A binder for this site on the SMI1/KNR4 family protein SUKH-1 faces a mixed chemical problem. Nonpolar and aromatic side chains lie among polar loops, acidic groups and basic residues, so covering the surface also means accommodating its charges.

Target sequence: MVGVSQTTDPEKNKVAAVLTTPEEWRVFLKRYGELYVKVRADGEELVDLLDDDQLEALDRGERVEPWLGEAPAREKALVASEERLGVRFPPSLRGFFLASDGWTRLDAWVDGVHPCGRVVWMRDSEAGRRVTEIYDSTPGNEDIVQLFRRSIEIARGEDFWLLDPTDVGPDGEWAAYEFAPKYGDTTEYPSFSALVHSGYESMSGNESTEEDEDEEDMD

Starting minibinder, 63 residues: MENLSPEEIRIANYEKFMAMLKKDGIITEDELEEFLDELDKAKTVEEKMKVVEKAHKKYRNRR

The two are predicted to dock like this:
């Protein structure tokens, strides 16, 4: 569990609607991109992320909604990915891929969401196998090692985003996990959509608590 | 199986993960040795957790 589970801030407890259509995802991801360039990107990164028109708009103080994602996955590529993995992706993930076939810069701790053609079982990725071996070698990690062995790795960086296709809710969504291997924390979400939204909420909170007027009480 | 506390499990995992980071070239031999020396000098689980927390802040977001 990430340490945020101890927070009682009502804003951290809000339940977001599950994003399932490409249109819903495109709207959300443009908003995510706007926030990302405002809160996280530095000057070098802005040049990498924005085209010249967007940089000029930003210099004029205009709001920009950059697309930091990819072209949509084609239906055939998505089906091929499902066949390769032996699964049917849940609605939120399917909608995401039809809006953006992967995504870089969604979160501070992962390098990006894999394009559908690169989604793998955690047990089949080199990074996943190494983390599993470390955890398997320490008594007391049996449950989390079982989670690793049954999970799809949807994103990786310093942390992992995992989806468990054996833990399916009534809406067809798979349990999703944010996992920090260095510290050993996991956070469970009811869907891929909820996981991504949590990252947005965390980034939004940092925007409002930067070093502003009420900083002392927020921690 | 016994019977490590959650904190003891976290300490053990972190130590092994630091060794992996050194093997991958993400941290230096000197950085690993400093962490292991601090961990060895810590006498209680609580003190060891402070060493882990300090290391986590220092090495978080190494890419």
């Amino acid at each position: 569990m990430v340490g945020v589970s101890q927070t009682t801030d009502p804003e951290k407890n809000k339940v977001a609607a599950v994003l399932t259509t490409p249109e819903e995802w495109r709207v959300f991801l443009k908003r995510y991109g706007e926030l990302y360039v405002k809160v996280r990107a530095d000057g070098e990164e802005l040049v990498d992320l924005l085209d010249d028109d967007q940089l000029e708009a930003l210099d004029r103080g205009e709001r920009v909604e950059p697309w930091l994602g990819e072209a949509p996955a084609r239906e055939k590529a998505l089906v091929a990915s499902e066949e390769r993995l032996g699964v049917r992706f849940p609605p939120s993930l399917r909608g995401f891929f039809l809006a953006s076939d992967g995504w870089t810069r969604l979160d501070a701790w992962v390098d990006g969401v894999h394009p559908c053609g690169r989604v793998v079982w955690m047990r089949d990725s080199e990074a996943g196998r190494r983390v599993t071996e470390i955890y398997d070698s320490t008594p007391g990690n049996e449950d989390i090692v079982q989670l690793f062995r049954r999970s799809i790795e949807i994103a990786r960086g310093e942390d992992f985003w995992l989806l468990d296709p054996t833990d399916v809710g009534p809406d067809g969504e798979w349990a999703a996990y944010e996992f920090a291997p260095k510290y050993g924390d996991t956070t469970e979400y009811p869907s891929f959509s909820a996981l991504v939204h949590s990252g947005y909420e965390s980034m939004s909170g940092n925007e409002s608590t930067e070093e502003d007027e009420d900083e002392e009480d927020m921690d | 199986m016994e019977n490590l506390s959650p904190e003891e499990i976290r300490i053990a995992n972190y130590e092994k993960f630091m060794a992996m980071l050194k093997k991958d070239g993400i941290i230096t031999e000197d950085e690993l040795e400093e962490f292991l020396d601090e961990l060895d000098k810590a006498k209680t689980v609580e003190e060891k957790m402070k060493v882990v927390e300090k290391a986590h802040k220092k090495y978080r977001n190494r890419r």

All structures and binding effects here are computed, not measured.

## Candidate 1

Binder alanine 12 goes to leucine, valine 52 to aspartate and glutamate 53 to isoleucine. Ala12, in helix 1, grazes target Thr138. In helix 3, Val52 and Glu53 lie against target Tyr183, which Glu53 also hydrogen-bonds. Predicted effect on binding: a large impairment. No reliable pose emerges; disturbing the tyrosine's surroundings is one possible cause.

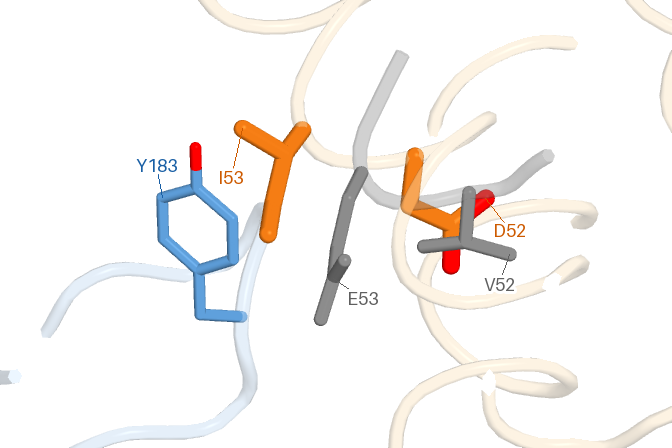
Glutamate 53 to isoleucine and valine 52 to aspartate beside target Tyr183, with old side chains gray, new ones orange and target residues blue. Here and below, any dashes link polar atoms that lie close in one sampled model; the discussion ignores those that don't recur across predictions.

## Candidate 2

Binder arginine 10 goes to isoleucine, aspartate 24 to tryptophan and arginine 63 to tyrosine. The originals form salt bridges with target Asp185, Arg130 and Asp111, respectively. Predicted association is strongly disfavored relative to the parent. The binder cannot be placed reliably, perhaps because those charge pairs are removed together.

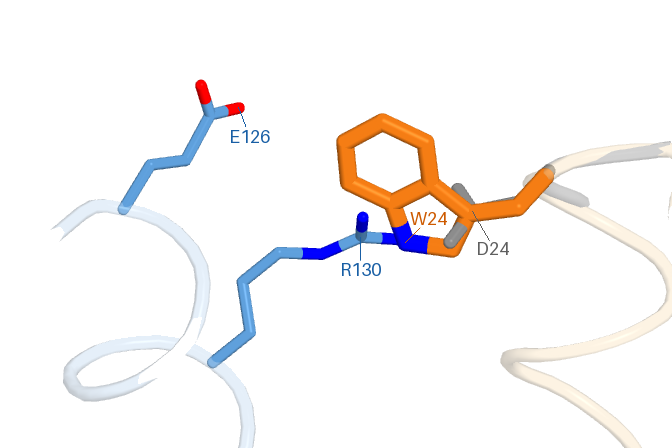
Aspartate 24 to tryptophan, overlaid on the parent's pose near target Glu126 and Arg130.

## Candidate 3

Binder leucine 21 goes to glutamine, arginine 60 to lysine and arginine 63 to asparagine. Leu21 touches target Lys182. In the binder's tail, Arg60 meets target Trp109, Glu158 and Asp159, and Arg63 pairs with target Asp111. The mutations sharply decrease predicted affinity. The pose is uncertain, and their contributions cannot be separated.

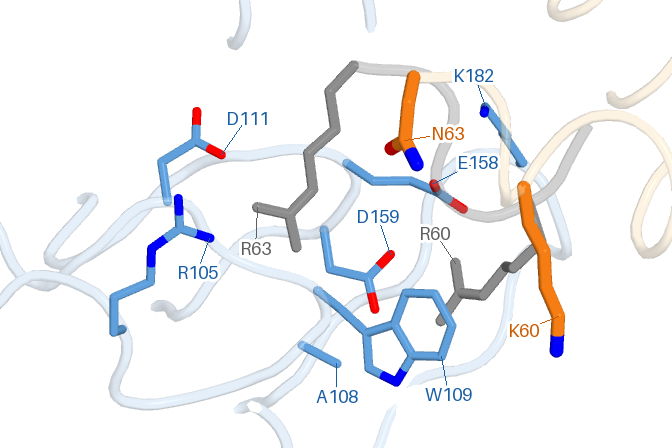
Arginine 60 to lysine and arginine 63 to asparagine, overlaid on the parent's pose near target Trp109, Asp111, Glu158 and Asp159.

## Candidate 4

Binder arginine 63, the partner of target Asp111, goes to lysine alone. Modelled effect on binding: a severe impairment, with no dependable pose. Lysine keeps the positive charge, so arginine's reach or its flat, hydrogen-bonding guanidinium group probably matters.

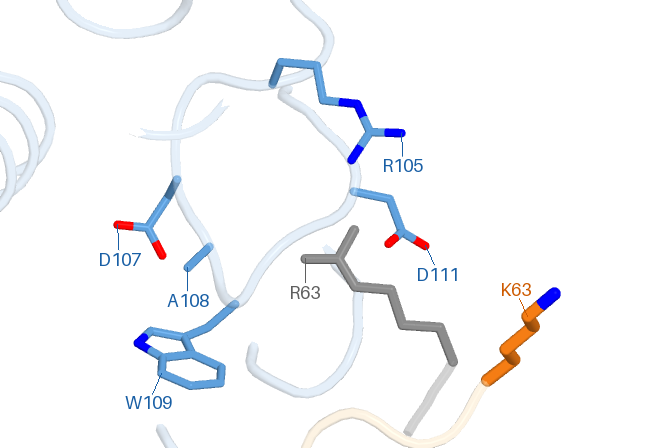
Arginine 63 to lysine, overlaid on the parent's pose near target Trp109 and Asp111.

## Candidate 5

Binder lysine 16 goes to isoleucine. This helix 1 lysine rests on target Ile134 and hydrogen-bonds to target Ser137 and Thr138. Computed association is heavily disfavored relative to the parent. The geometry is unresolved, but isoleucine's inability to make side-chain hydrogen bonds is a likely cause.

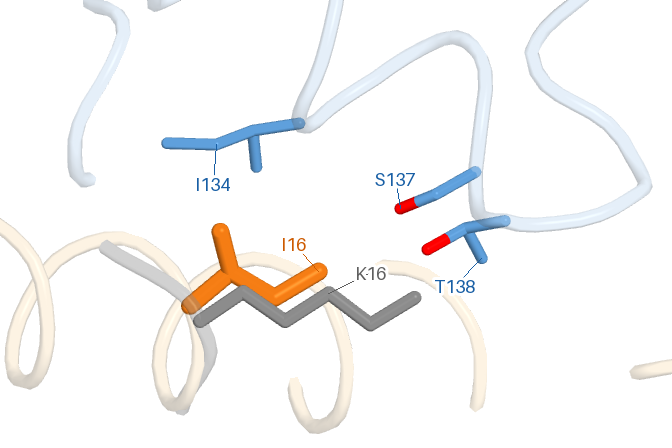
Lysine 16 to isoleucine, overlaid on the parent's pose near target Ile134, Ser137 and Thr138.

## Candidate 6

Binder phenylalanine 17, which lies against target Pro181 and Lys182, goes to leucine. The mutation decreases predicted affinity and leaves the pose uncertain. Leucine is also nonpolar, but may fill this space less well than a ring.

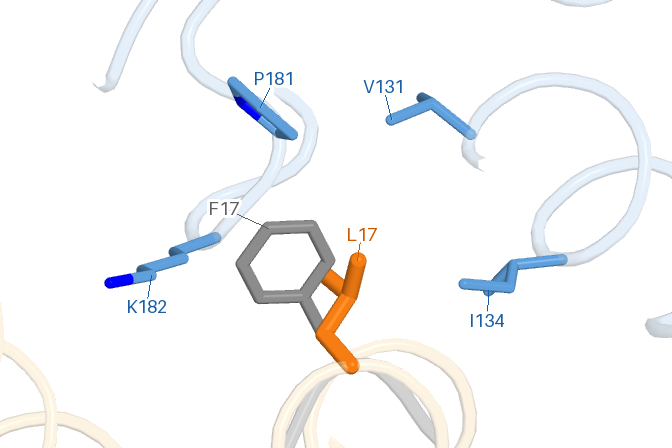
Phenylalanine 17 to leucine among target Val131, Ile134, Pro181 and Lys182.

## Candidate 7

Binder arginine 63, salt-bridged to target Asp111, goes to glycine. Expected effect on binding: a large impairment. No trustworthy placement results; without this side chain, the tail plausibly loses an anchor.

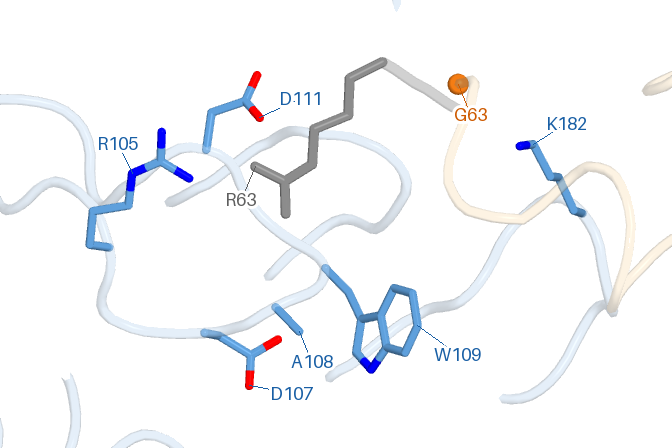
Arginine 63 to glycine, overlaid on the parent's pose near target Trp109 and Asp111.

## Candidate 8

Binder alanine 12 goes to valine, tyrosine 59 to leucine and arginine 60 to leucine. Ala12 brushes target Thr138, the Tyr59 backbone hydrogen-bonds to target Lys182, and Arg60 engages target Trp109, Glu158 and Asp159. Predicted association falls far below the parent's. The pose is unsettled, and lost salt bridges are only one possible explanation.

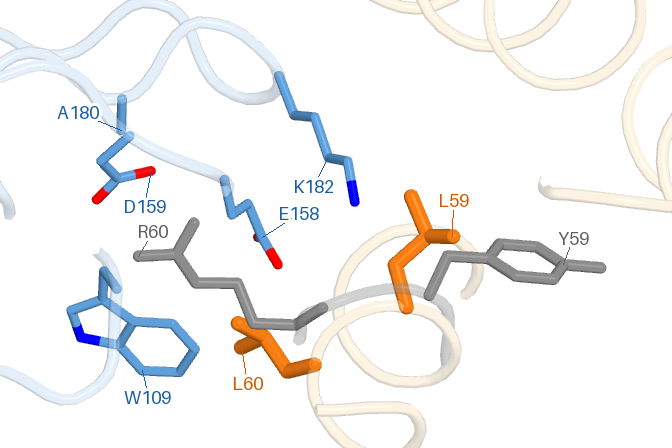
Arginine 60 to leucine and tyrosine 59 to leucine, overlaid on the parent's pose near target Trp109, Glu158, Asp159 and Lys182.

## Candidate 9

Binder histidine 56, which touches target Tyr183 from helix 3, goes to tryptophan. The mutation greatly lowers computed affinity. No reliable complex shows why, though the larger ring may crowd the tyrosine.

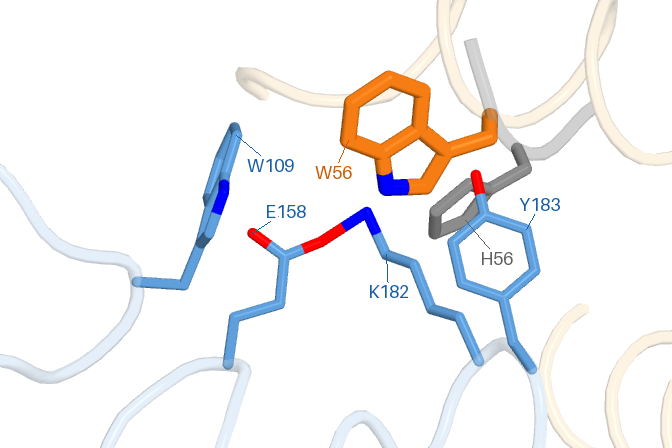
Histidine 56 to tryptophan near target Trp109, Lys182 and Tyr183.

## Candidate 10

Binder arginine 60 goes to leucine alone. The arginine leans on target Trp109 and forms salt bridges with target Glu158 and Asp159. Predicted effect on binding: a major impairment, with the pose unresolved. A purely nonpolar side chain seems poorly suited to this acidic loop.

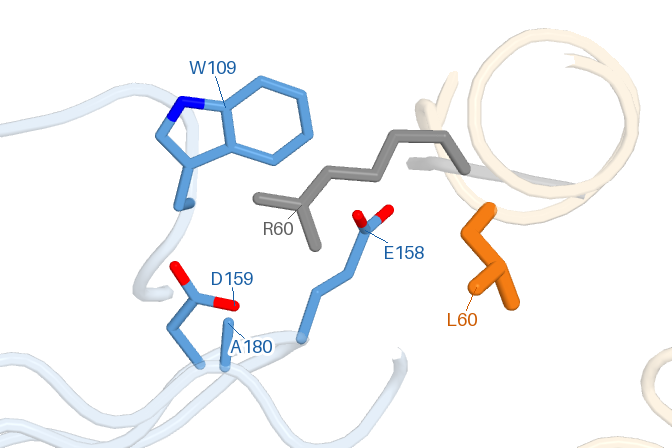
Arginine 60 to leucine near target Trp109, Glu158 and Asp159.

## Candidate 11

Binder arginine 63, paired with target Asp111, goes to methionine. Modelled association is strongly disfavored relative to the parent, and placement is again doubtful. Read alongside lysine, this suggests that neither a long chain nor a charge suffices to replace arginine.

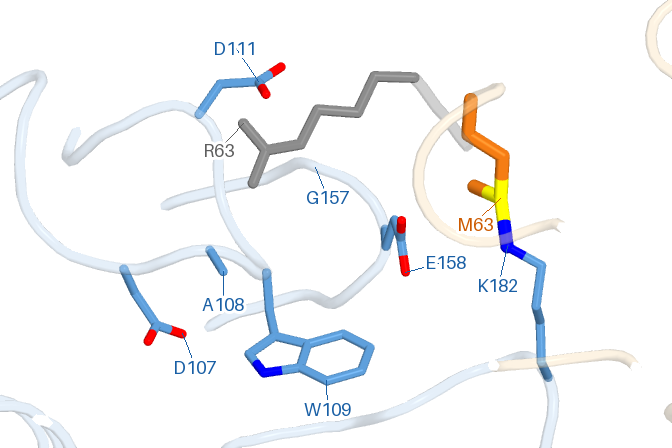
Arginine 63 to methionine near target Trp109, Asp111 and Gly157.

## Candidate 12

Binder asparagine 61 goes to glycine. This tail residue touches target Trp109, and its backbone hydrogen-bonds to target Glu158. The mutation greatly increases predicted affinity, and this candidate becomes the parent.

Gly61 keeps the backbone bond and gives up the tryptophan contact. In the new parent, binder Arg63 also reaches target Gly157 and Lys182, and binder Phe17 also touches target Val131, Ile134 and Tyr135. Glycine allows backbone angles that other residues resist, which may help the tail seat its arginines.

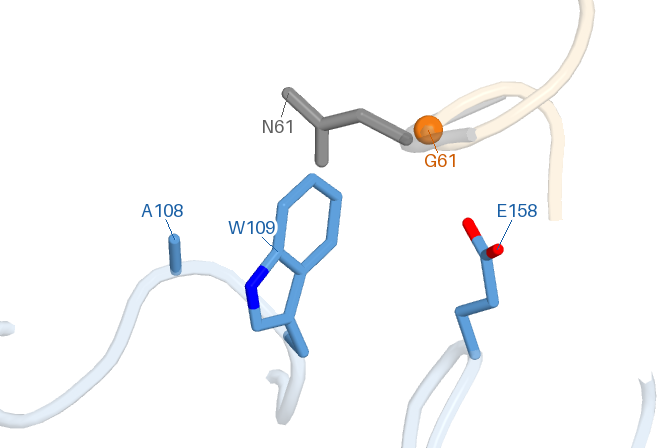
Asparagine 61 to glycine near target Ala108, Trp109 and Glu158.

## Candidate 13

Binder lysine 16 goes to serine, phenylalanine 17 to glutamate and glycine 61 to phenylalanine. Lys16 hydrogen-bonds to target Ser137 and Thr138, Phe17 covers the nonpolar patch around target Ile134, and Gly61 bonds to target Glu158. Computed effect on binding: a large impairment, without a credible pose. Burying a charge, shortening the lysine or restricting the tail could each contribute.

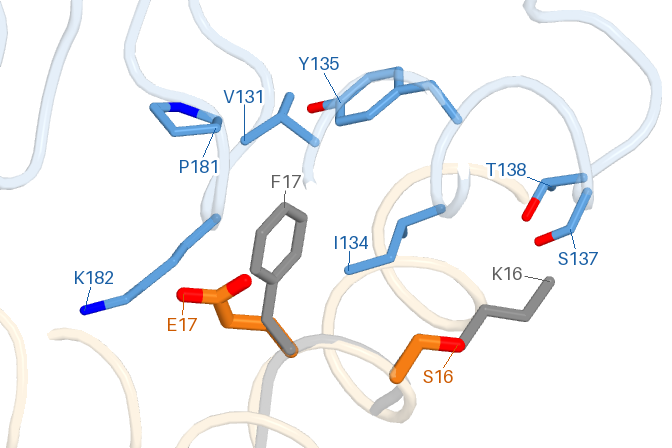
Phenylalanine 17 to glutamate and lysine 16 to serine, overlaid on the parent's pose near target Ile134, Tyr135, Ser137 and Thr138.

## Candidate 14

Binder arginine 10 goes to lysine, phenylalanine 17 to methionine and lysine 50 to arginine. Arg10 engages target Tyr183 and Asp185, Phe17 covers the nonpolar patch, and Lys50 has no consistent partner. Predicted association is about on par with the parent, which is retained.

Lys10 keeps the salt bridge but loses the hydrogen bond to the target's Tyr183 backbone. Met17 still meets target Ile134, Pro181 and Lys182, but not Val131 or Tyr135. New contacts from binder Tyr14 to target Tyr183 and binder Met20 to target Ile134 may compensate.

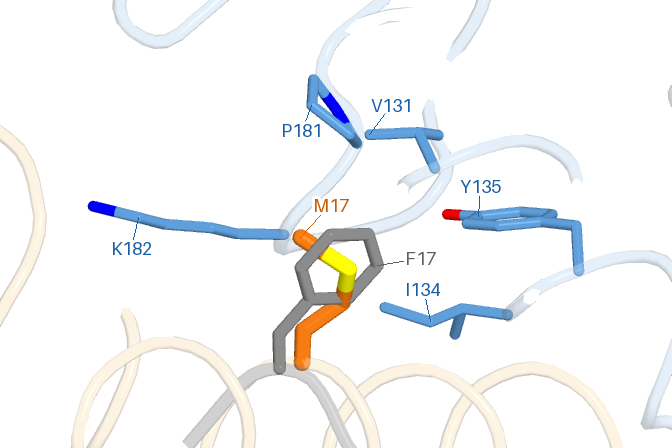
Phenylalanine 17 to methionine among target Val131, Ile134, Tyr135, Pro181 and Lys182.

## Candidate 15

Binder arginine 63 goes to tyrosine. The arginine now pairs with target Asp111, touches target Gly157 and bonds through its backbone to target Lys182. The mutation steeply reduces expected affinity and yields no firm pose. A flat but neutral ring apparently cannot stand in for guanidinium.

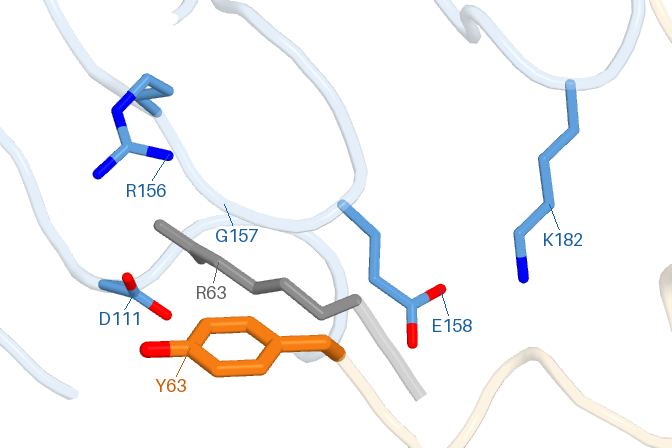
Arginine 63 to tyrosine near target Asp111, Gly157 and Lys182.

## Candidate 16

Binder serine 5 goes to threonine, glutamate 7 to aspartate and isoleucine 9 to arginine. Only Ile9, early in helix 1, has a persistent contact, with target Gly140. Predicted effect on binding: an improvement, and all three mutations enter the parent.

Arg9 touches target Thr138 as well as Gly140, while Thr5 and Asp7 make no lasting contact. Arginine's reach along this polar loop may help, but its effect is not isolated.

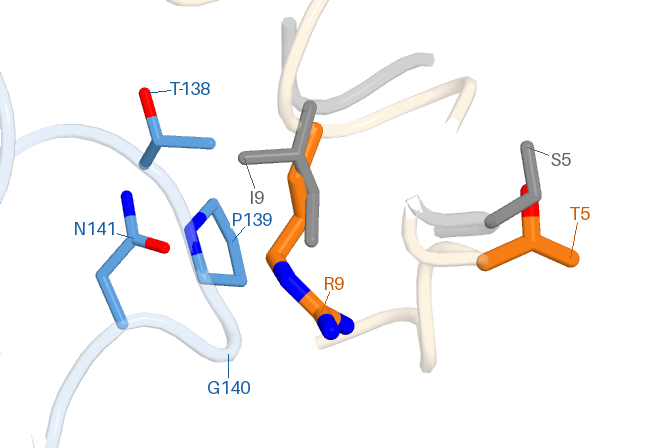
Isoleucine 9 to arginine and serine 5 to threonine, with target Thr138, Pro139, Gly140 and Asn141.

## Candidate 17

Binder glutamate 2 goes to glutamine, aspartate 24 to tryptophan and valine 52 to isoleucine. Glu2 skims target Pro139, Asp24 pairs with target Arg130, and Val52 touches target Tyr183. Computed association is strongly disfavored relative to the parent.

Gln2 and Ile52 keep their predecessors' contacts, while Trp24 lies against target Arg130 without a salt bridge. Packing also shifts at binder Arg9, Lys16 and Met20. The lost charge pair is a plausible but unproven cause.

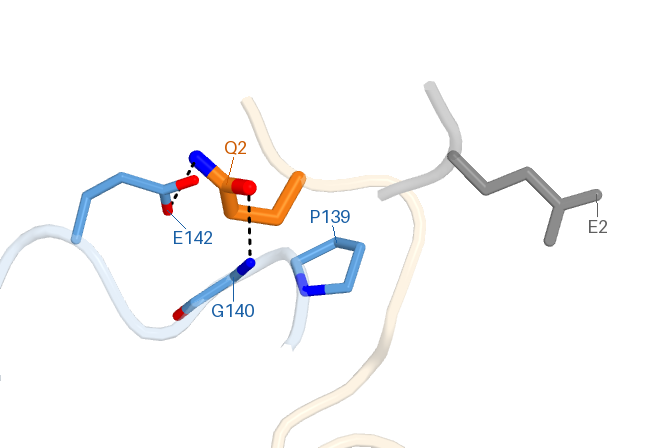
Glutamate 2 to glutamine near target Pro139, Gly140 and Glu142, with the parent overlaid on the new pose.

## Candidate 18

Binder asparagine 13 goes to valine. From helix 1, the asparagine touches target Tyr135 and hydrogen-bonds to target Thr138. The mutation increases predicted affinity and is carried forward.

Val13 sits against both residues without the hydrogen bond, and binder Arg9 loses contact with target Thr138. A compact nonpolar group may be less costly to bury here than an amide, which must shed water.

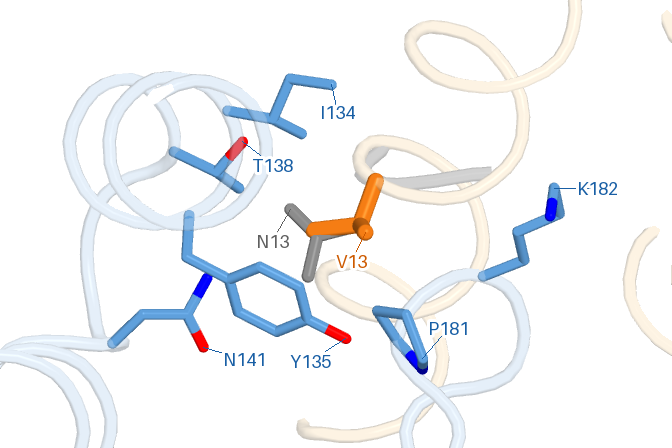
Asparagine 13 to valine near target Tyr135, Thr138 and Asn141.

## The resulting design

Candidate 18 is the best overall, with a confidently modelled interface and predicted binding far better than the start. It carries serine 5 to threonine, glutamate 7 to aspartate, isoleucine 9 to arginine, asparagine 13 to valine and asparagine 61 to glycine.

Final sequence: MENLTPDERRIAVYEKFMAMLKKDGIITEDELEEFLDELDKAKTVEEKMKVVEKAHKKYRGRR

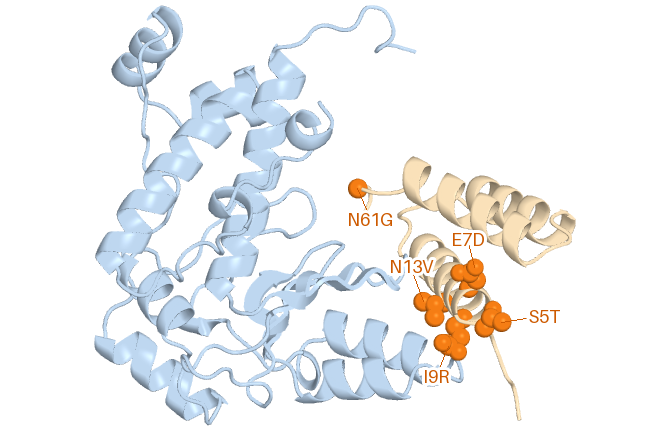
The final complex, with the target pale blue, the binder pale orange and side chains that differ from the start as orange spheres.

## What this target wants

Along binder helix 1, the predictions favor a nonpolar center: Val13 against target Tyr135, and Phe17 spanning target Ile134 and Pro181. Leucine at 17 fares worse, while methionine is tolerated in the one combination tried. Polar partners surround this center, with Lys16 hydrogen-bonding to target Ser137 and Thr138. Combined mutations also suggest keeping a positive residue at 10 for target Asp185 and an acid at 24 for target Arg130.

On helix 3, the favored design surrounds target Tyr183 with binder Met49, Val52, Glu53 and His56; tryptophan at 56 is strongly disfavored. In the tail, the predictions favor Arg60 for target Glu158 and Asp159, glycine at 61, and Arg63 for target Asp111. They argue against nonpolar replacements at binder positions 16 and 60, and against every substitute tried at 63, even lysine.